Substitutions in a minibinder against acylphosphatase

The target is acylphosphatase from Pseudomonadota.

Target sequence: MTQKEKNETCIHATVSGKVQGVFFRESVRKKAEELQLTGWVKNLSHGDVELVACGERDSIMILTEWLWEGPPQAAVSNVNWEEIVVEDYSDFRVR

Starting binder sequence: SEEELEKLLKFFREALKRRFKKKAKQKGIKMSDEEIEEKTEAILKSIKEEYKKNPDMSVQEMQKYVHALFLEAIQ

Structure prediction before any mutation:
């Protein structure tokens, strides 16, 4: 194993439903910080939320399950995610 | 495999207990620990049955199945 893997996993995810205008992005940022994940989250013009998250695999799995829950006012109808090439981010940003 | 199934069940058990407790608070309904356990175990049984039908099911596919069951359980 190369040193470049460093036990990190990155995912790209899209969350659908009543997920904009309900503090979803800020809630993702808070959850990601709690899990020590880096990356970003943003709103898409079609009403979905898109994110990239990187960190320990167990923490990534916790995040993917939490995305189905979301903040109290959200009504998540679908989550799609996939592993992507590991990338380095210094923090987790809302865009 | 049986190992993968055991990992899935453990993962979902903790997630479901948390989600039921949180959803009950959000809806302002009282749900005892016993009721949360009962609902969680019913979904875990369904997870076992579904995994047996589709042992190649991904974690992501199982998450979607579990979410549908959770929504039914909190109606």
């Amino acid at each position: 194993m190369t040193q470049k893997e460093k036990n990190e996993t990155c995912i790209h995810a899209t969350v659908s439903g009543k997920v904009q205008g309900v503090f979803f992005r800020e809630s993702v940022r808070k959850k990601a910080e709690e899990l020590q994940l880096t990356g970003w989250v943003k709103n898409l013009s079609h009403g979905d939320v898109e994110l990239v998250a990187c960190g320990e695999r167990d923490s990534i799995m916790i995040l993917t399950e939490w995305l189905w829950e979301g903040p109290p006012q959200a009504a998540v109808s679908n989550v799609n995610w996939e592993e992507i090439v590991v990338e380095d981010y210094s923090d987790f940003r809302v865009r | 495999s049986e190992e993968e199934l055991e990992k899935l069940l453990k993962f979902f058990r903790e997630a479901l207990k948390r989600r039921f407790k949180k959803k009950a608070k959000q809806k302002g309904i009282k749900m005892s620990d016993e009721e949360i356990e009962e609902k969680t175990e019913a979904i875990l049984k369904s997870i076992k049955e579904e995994y047996k039908k589709n042992p190649d099911m991904s974690v992501q596919e199982m998450q979607k199945y579990v979410h549908a069951l959770f929504l039914e359980a909190i109606q």

All structures and effects described here are computed predictions, and none has been checked by experiment.

Mutant 1. R18E/R19L/K22R/H67K alters the binder's first and third helices. R19 and K22 form salt bridges with target E65 and E69, R18 grazes E69, and H67 meets target W68 and the V76 backbone. Predicted binding is greatly reduced, and no reliable bound arrangement emerges. Removing positive charge near the target's glutamates may contribute, but the substitutions cannot be judged separately.

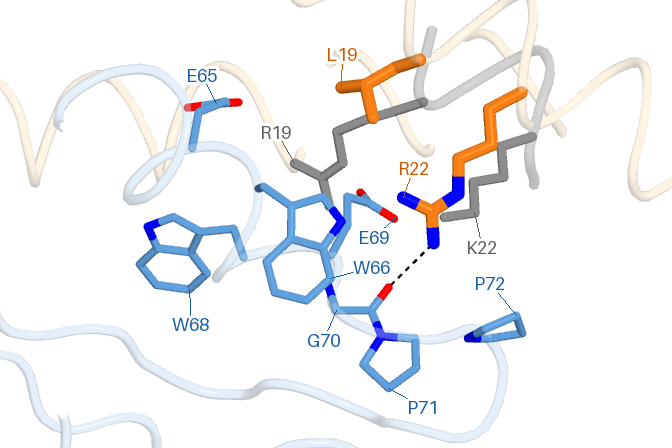
Binder K22R and R19L near target E65, W68 and E69, with old side chains gray, new ones orange and target residues blue. These views use one predicted model apiece and draw its polar contacts as dashes; the text follows the consensus of the predictions, so the two can differ.

Mutant 2. F11L replaces a first-helix ring that rests against M61 and E65 in the target's helix. Predicted binding is essentially unchanged, so the starting design remains the current lead. L11 touches target M61 and I62, suggesting that an aliphatic side chain serves this hydrophobic patch equally well. Binder K7 gains a salt bridge to target D58, while R19 loses its bridge to E65.

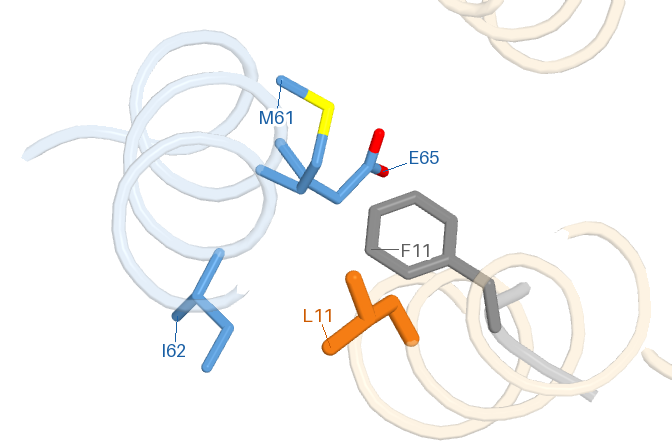
Binder F11L with target M61, I62 and E65.

Mutant 3. R18L/Q60V/K64N/H67Y changes R18, beside target E69, and the third-helix residues that hydrogen-bond to target W81, N80 and V76, respectively. It scores far below the current lead. No dependable complex is modelled, so disruption of those hydrogen bonds is only a possible explanation.

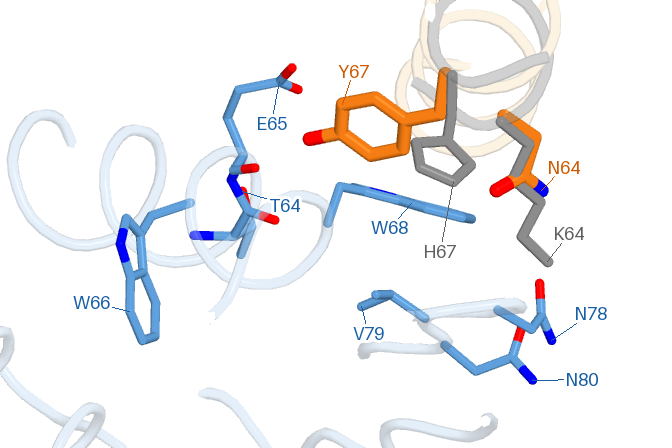
Binder H67Y and K64N, superimposed on the earlier design's pose, near target W68, N78, V79 and N80.

Mutant 4. In R19G/E37S/Q60N/K64Q, the original R19 contacts target E65 and W68, while second-helix E37 has no lasting partner on the target. Q60 lies against target N80 and W81, and K64 against W68 and N80. The mutant is expected to be a weaker binder. G19 makes no persistent contact, but N60 hydrogen-bonds to N80 and the W81 backbone, and Q64 to N78 and the V79 backbone. These contacts do not identify what causes the decline.

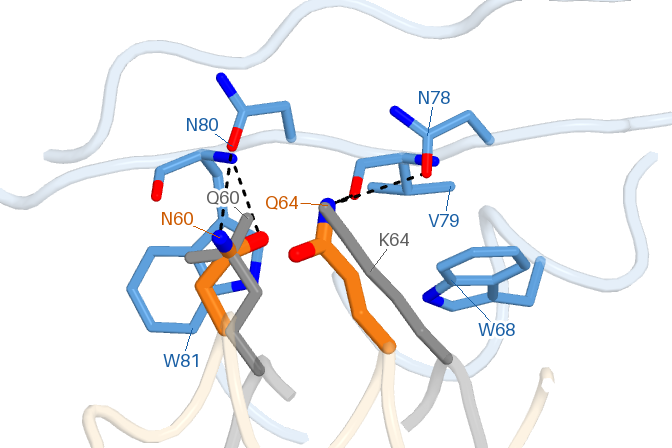
Binder K64Q and Q60N with target W68 and N78 through W81.

Mutant 5. F12L/R18K/R19L/K22Y reworks the first helix, where F12 and R19 meet target E65, and R18 and K22 meet E69. The combination is predicted to weaken binding severely and yields no trustworthy pose. It shares R19L with mutant 1, but the accompanying changes prevent blaming leucine alone.

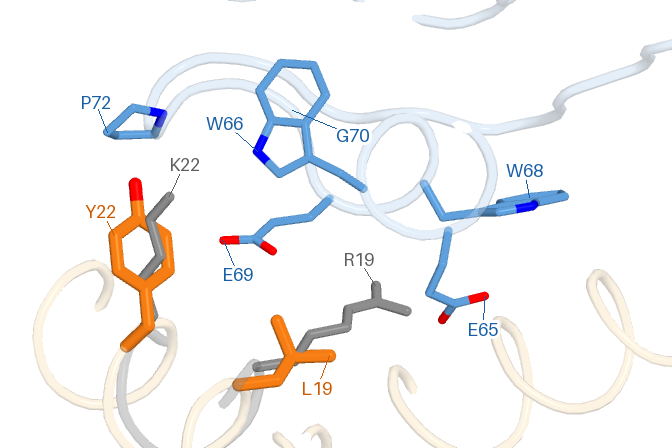
Binder R19L and K22Y, superimposed on the earlier design's pose, near target E65, W68, E69 and P72.

Mutant 6. K22F replaces the lysine that pairs with E69 in a target loop. This is expected to reduce affinity. F22 lies against target E69 and P72, but offers neither charge nor a hydrogen-bond donor. The added nonpolar contact probably fails to compensate for losing lysine's polar tip.

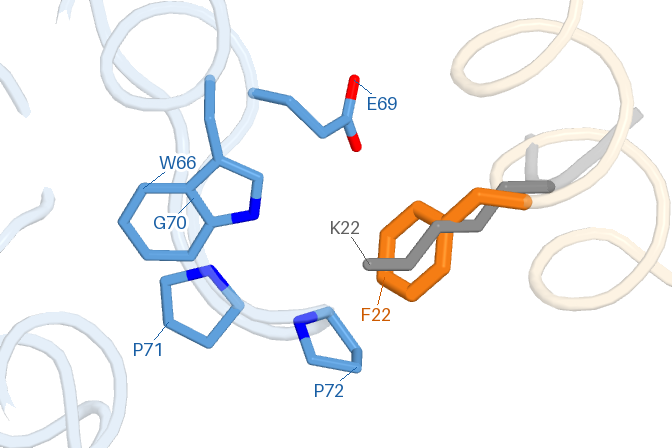
Binder K22F beside target E69, G70, P71 and P72.

Mutant 7. F11L/F12T/Q60N/K64Q changes the phenylalanines over target M61 and E65, together with the residues facing target N80, W81 and W68. It is predicted to strengthen binding and becomes the current lead. L11 contacts M61 and I62, and T12 hydrogen-bonds to E65. N60 bonds to the backbone of V79 and W81, and Q64 to that of V79. Binder K7 pairs with target D58, R19 loses its salt bridge, and K22 trades its own for bonds to the target loop's backbone. Amides can both donate and accept hydrogen bonds, which plausibly suits the exposed strand, but no single substitution can be credited.

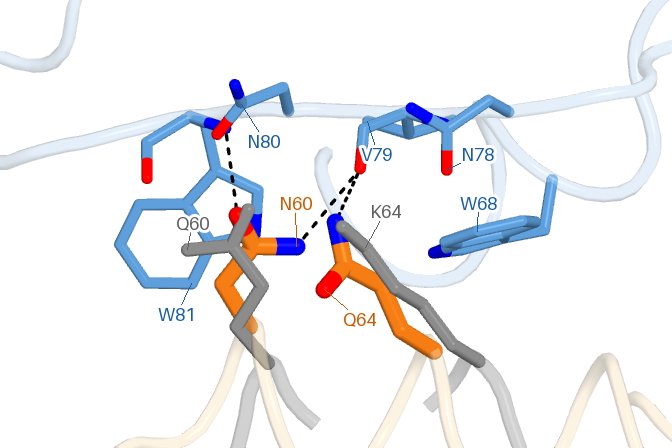
Binder Q60N and K64Q with target W68 and N78 through W81.

Mutant 8. V59P replaces a third-helix valine touching target W81. It scores about level with the current lead and is not kept. P59 preserves the contact. Proline often disrupts helices, but is probably tolerated because this position lies near the helix's beginning.

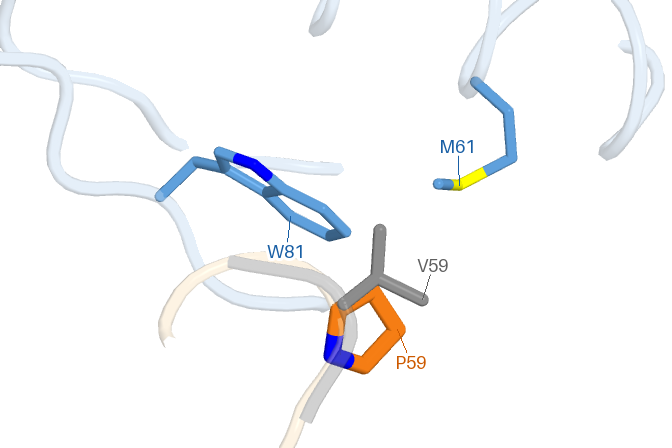
Binder V59P with target M61 and W81.

Mutant 9. E4R/T12V/R19D/Q64H alters E4, which pairs with target R57, and T12, which hydrogen-bonds to E65. R19 now only brushes target W68 and E69, while Q64 contacts W68 and the V79 backbone. Predicted binding is sharply reduced. R4 sits near positive R57, D19 sits near negative E69, and V12 loses the hydrogen bond. H64 retains the old contacts and adds bonds to target N78 and N80, so charge repulsion seems the likelier problem.

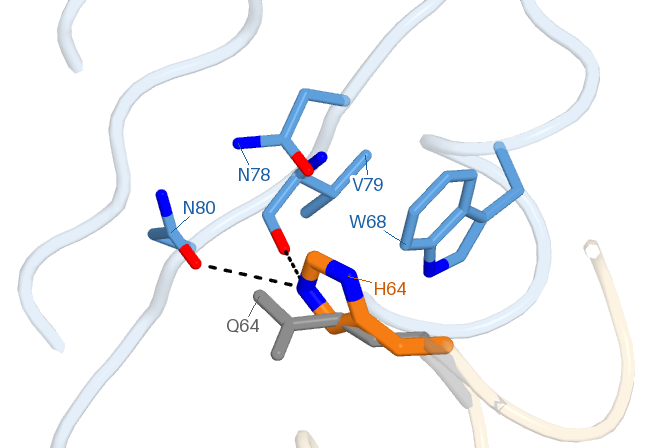
Binder Q64H with target W68, N78, V79 and N80.

Mutant 10. K7M/A15V/R18T/Q63K replaces K7 and R18, which form salt bridges to target D58 and E69, and A15, which rests on E65. Third-helix Q63 hydrogen-bonds to target T64, W68 and W81. A much weaker binder is expected. M7 and T18 touch their acidic partners without charge pairing, and V15 reaches further across the target. K63 pairs with E65 and keeps a bond to T64, but abandons the tryptophans. The new contacts apparently cannot replace the lost polar ones.

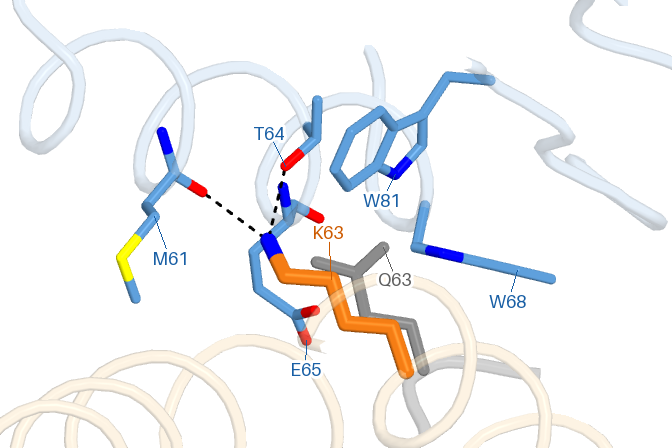
Binder Q63K with target M61, T64, E65, W68 and W81.

Mutant 11. N60D puts an acid in place of the amide that contacts target N80 and bonds to the V79 and W81 backbone. It is predicted to weaken binding. D60 still bonds to W81 but loses V79 and N80. The side chains are nearly the same size, so the likely cause is the added charge or aspartate's inability to donate a hydrogen bond.

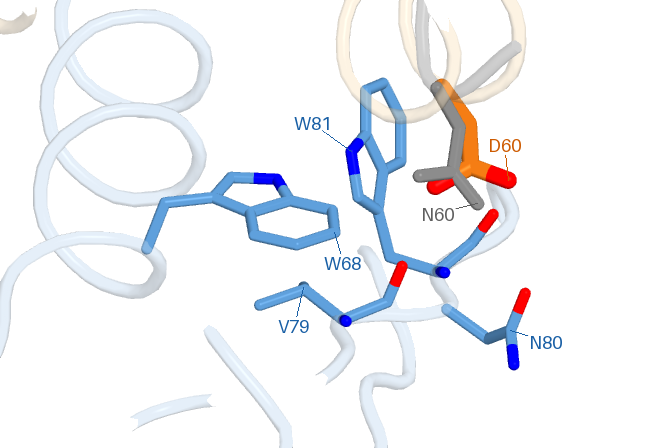
Binder N60D with target W68, V79, N80 and W81.

Mutant 12. L11A shortens the side chain covering target M61 and I62. It scores far below the current lead. A11 reaches neither residue and only skims target E65. Since leucine and phenylalanine perform similarly here, the position appears to need substantial hydrophobic bulk.

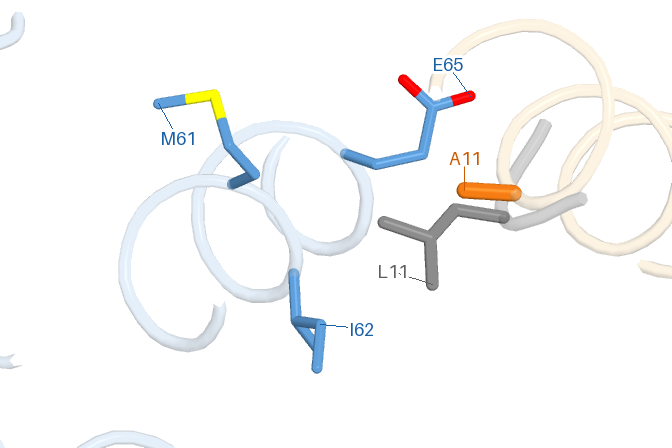
Binder L11A with target M61, I62 and E65.

Mutant 13. Q64Y replaces the glutamine that lies against target W68 and bonds to the V79 backbone. Predicted binding is reduced. Y64 keeps the W68 contact but loses the hydrogen bond, and binder N60 also loses touch with target V79 and N80. The large ring may disturb the fit along the strand.

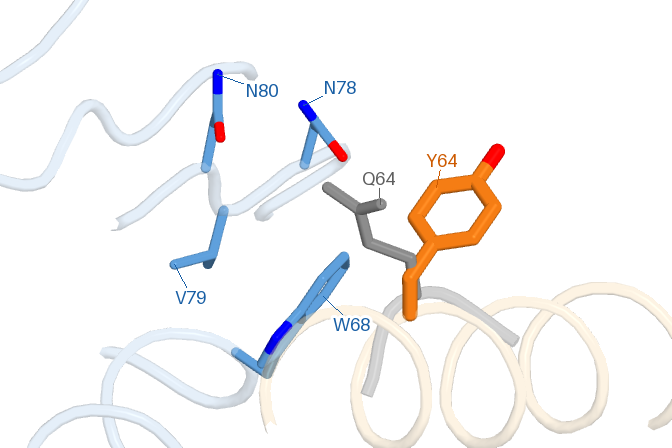
Binder Q64Y with target W68, N78, V79 and N80.

Mutant 14. V59I enlarges the valine beside target W81. Predicted binding is about the same, and the current lead stays. I59 maintains the contact, suggesting tolerance for modest nonpolar side chains. Binder T12 loses its hydrogen bond to target E65 without an evident cost.

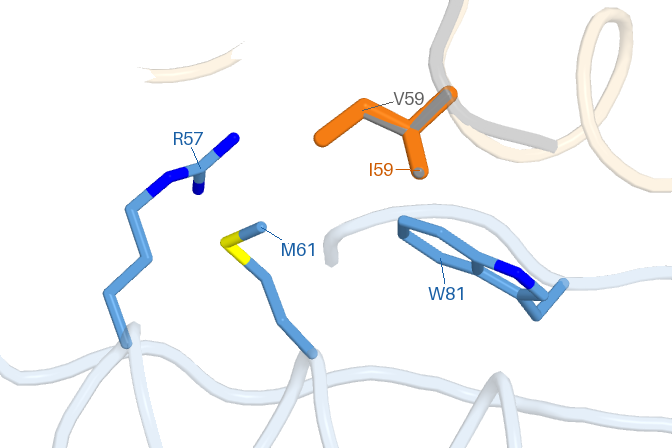
Binder V59I with target R57, M61 and W81.

Mutant 15. R19G removes a first-helix side chain that makes only glancing contact with target W68 and E69. It is expected to enhance affinity, and the mutant becomes the current lead. G19 has no lasting target contact. Binder K22 shifts its hydrogen bonding to the target P72 backbone, and N60 shifts from target V79 to N80. Removing an underused arginine may let its neighbours settle, though the contacts offer no firm explanation. R19G also appears in mutant 4, so its effect may depend on the surrounding sequence.

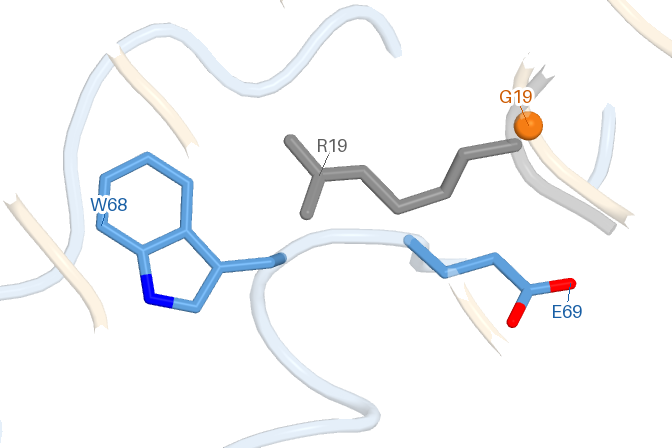
Binder R19G with target W68 and E69.

Mutant 16. E4Q/L8I/L11Q/L71F changes E4, paired with target R57, and L8, which grazes M61 and E65. L11 covers target M61 and I62, and third-helix L71 touches S77. The set is expected to reduce affinity greatly. Q4 and I8 make no steady contacts, Q11 retains only I62, and F71 meets W68 instead of S77. A polar residue at 11 is a plausible culprit given L11A, although the lost salt bridge may also matter.

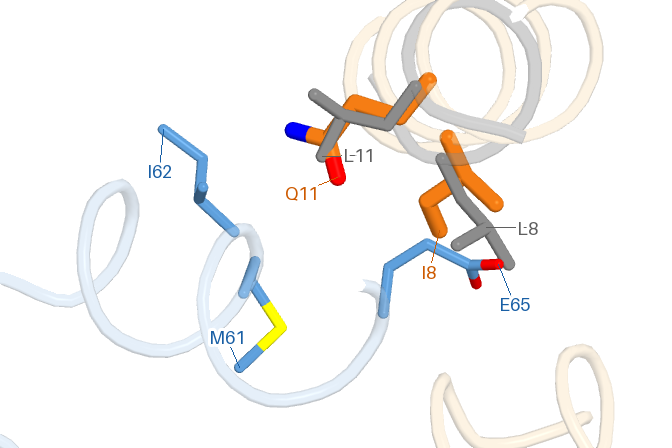
Binder L11Q and L8I with target M61, I62 and E65.

Mutant 17. E4Y/K7Y/T12H/H67L replaces the salt-bridge partners of target R57 and D58, along with T12, now just brushing E65. H67 hydrogen-bonds to target E65 and rests against W68. The mutant scores far below the current lead, with no reliable placement on the target. Losing complementary charges and the histidine's hydrogen bond could explain this, but their contributions are unresolved.

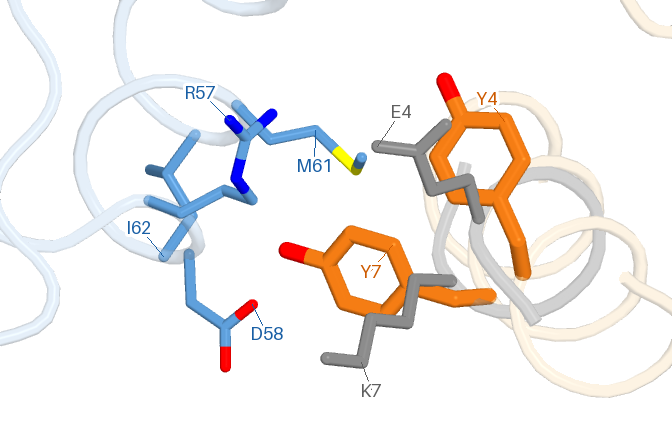
Binder E4Y and K7Y, superimposed on the earlier design's pose, with target R57, D58, M61 and I62.

Mutant 18. A15G/K48R/Q63M/L71D changes A15 and L71, which touch target E65 and S77, and second-helix K48, which has no stable target contact. Q63 hydrogen-bonds to target T64 and W81. Predicted binding is reduced. G15 hardly reaches E65, D71 loses its contact, and R48 gains none. M63 lies against target E65 and W68 without hydrogen bonding. Several of these losses could contribute.

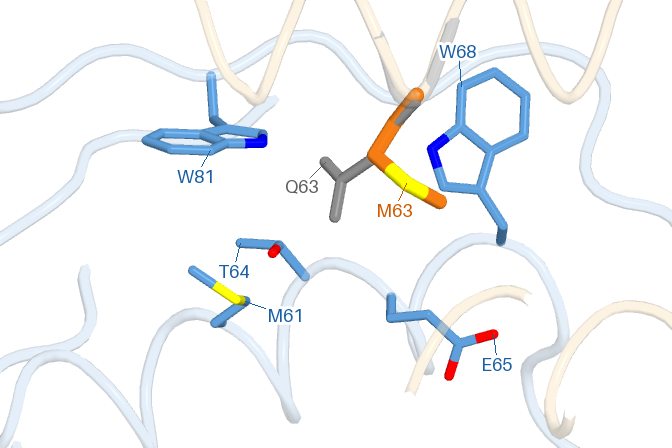
Binder Q63M, within the combined mutant, with target M61, T64, E65, W68 and W81.

Mutant 19. Q63M alone replaces the glutamine bonded to target T64 and W81. It is predicted to weaken binding greatly. M63 touches T64, E65 and W68 but makes no hydrogen bonds, and binder A15, K22 and V59 also lose contacts. Methionine is similar in length, so the amide is probably what matters. The contacts do not explain why the penalty is larger than in mutant 18.

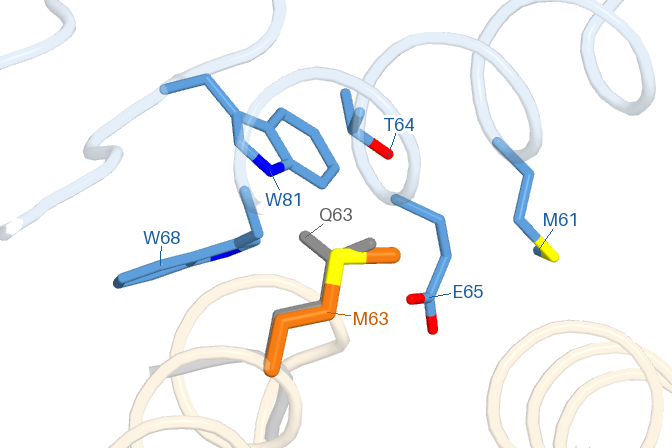
Binder Q63M alone with target M61, T64, E65, W68 and W81.

The best design overall is mutant 15, carrying F11L/F12T/R19G/Q60N/K64Q. It has a confidently modelled interface and is expected to be a stronger binder than the starting design.

Final binder sequence: SEEELEKLLKLTREALKRGFKKKAKQKGIKMSDEEIEEKTEAILKSIKEEYKKNPDMSVNEMQQYVHALFLEAIQ

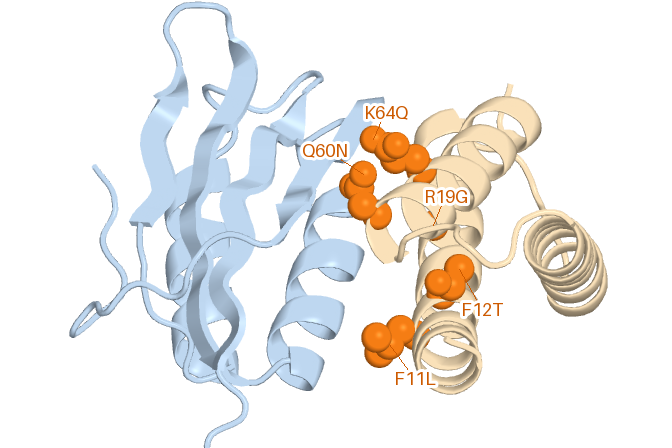
The whole final complex, with the target pale blue, the binder pale orange and side chains that differ from the start as orange spheres.

Against the target's helix, the predictions favor a sizeable hydrophobic residue at binder position 11, covering M61 and I62. Leucine or phenylalanine serves, whereas alanine does not. Binder position 59 accepts valine, isoleucine or proline beside target W81.

Around the target's strand, the predictions favor neutral amides: binder Q63 for target T64 and W81, N60 for N80 and the W81 backbone, and Q64 for N78, the V79 backbone and W68. Methionine at 63, aspartate at 60 and tyrosine at 64 each reduce predicted binding. By the target's loop, binder position 22 does better with lysine than phenylalanine, and position 19 needs no side chain in the final context.

The best model also pairs binder E4, K7 and R18 with target R57, D58 and E69, and places binder A15 against E65, H67 against E65 and W68, and L71 against S77. These positions change only in combinations, so their individual importance is less certain. Overall, the predictions favor keeping the hydrophobic patch covered, keeping like charges apart, and avoiding the exchange of well-placed polar groups for nonpolar bulk.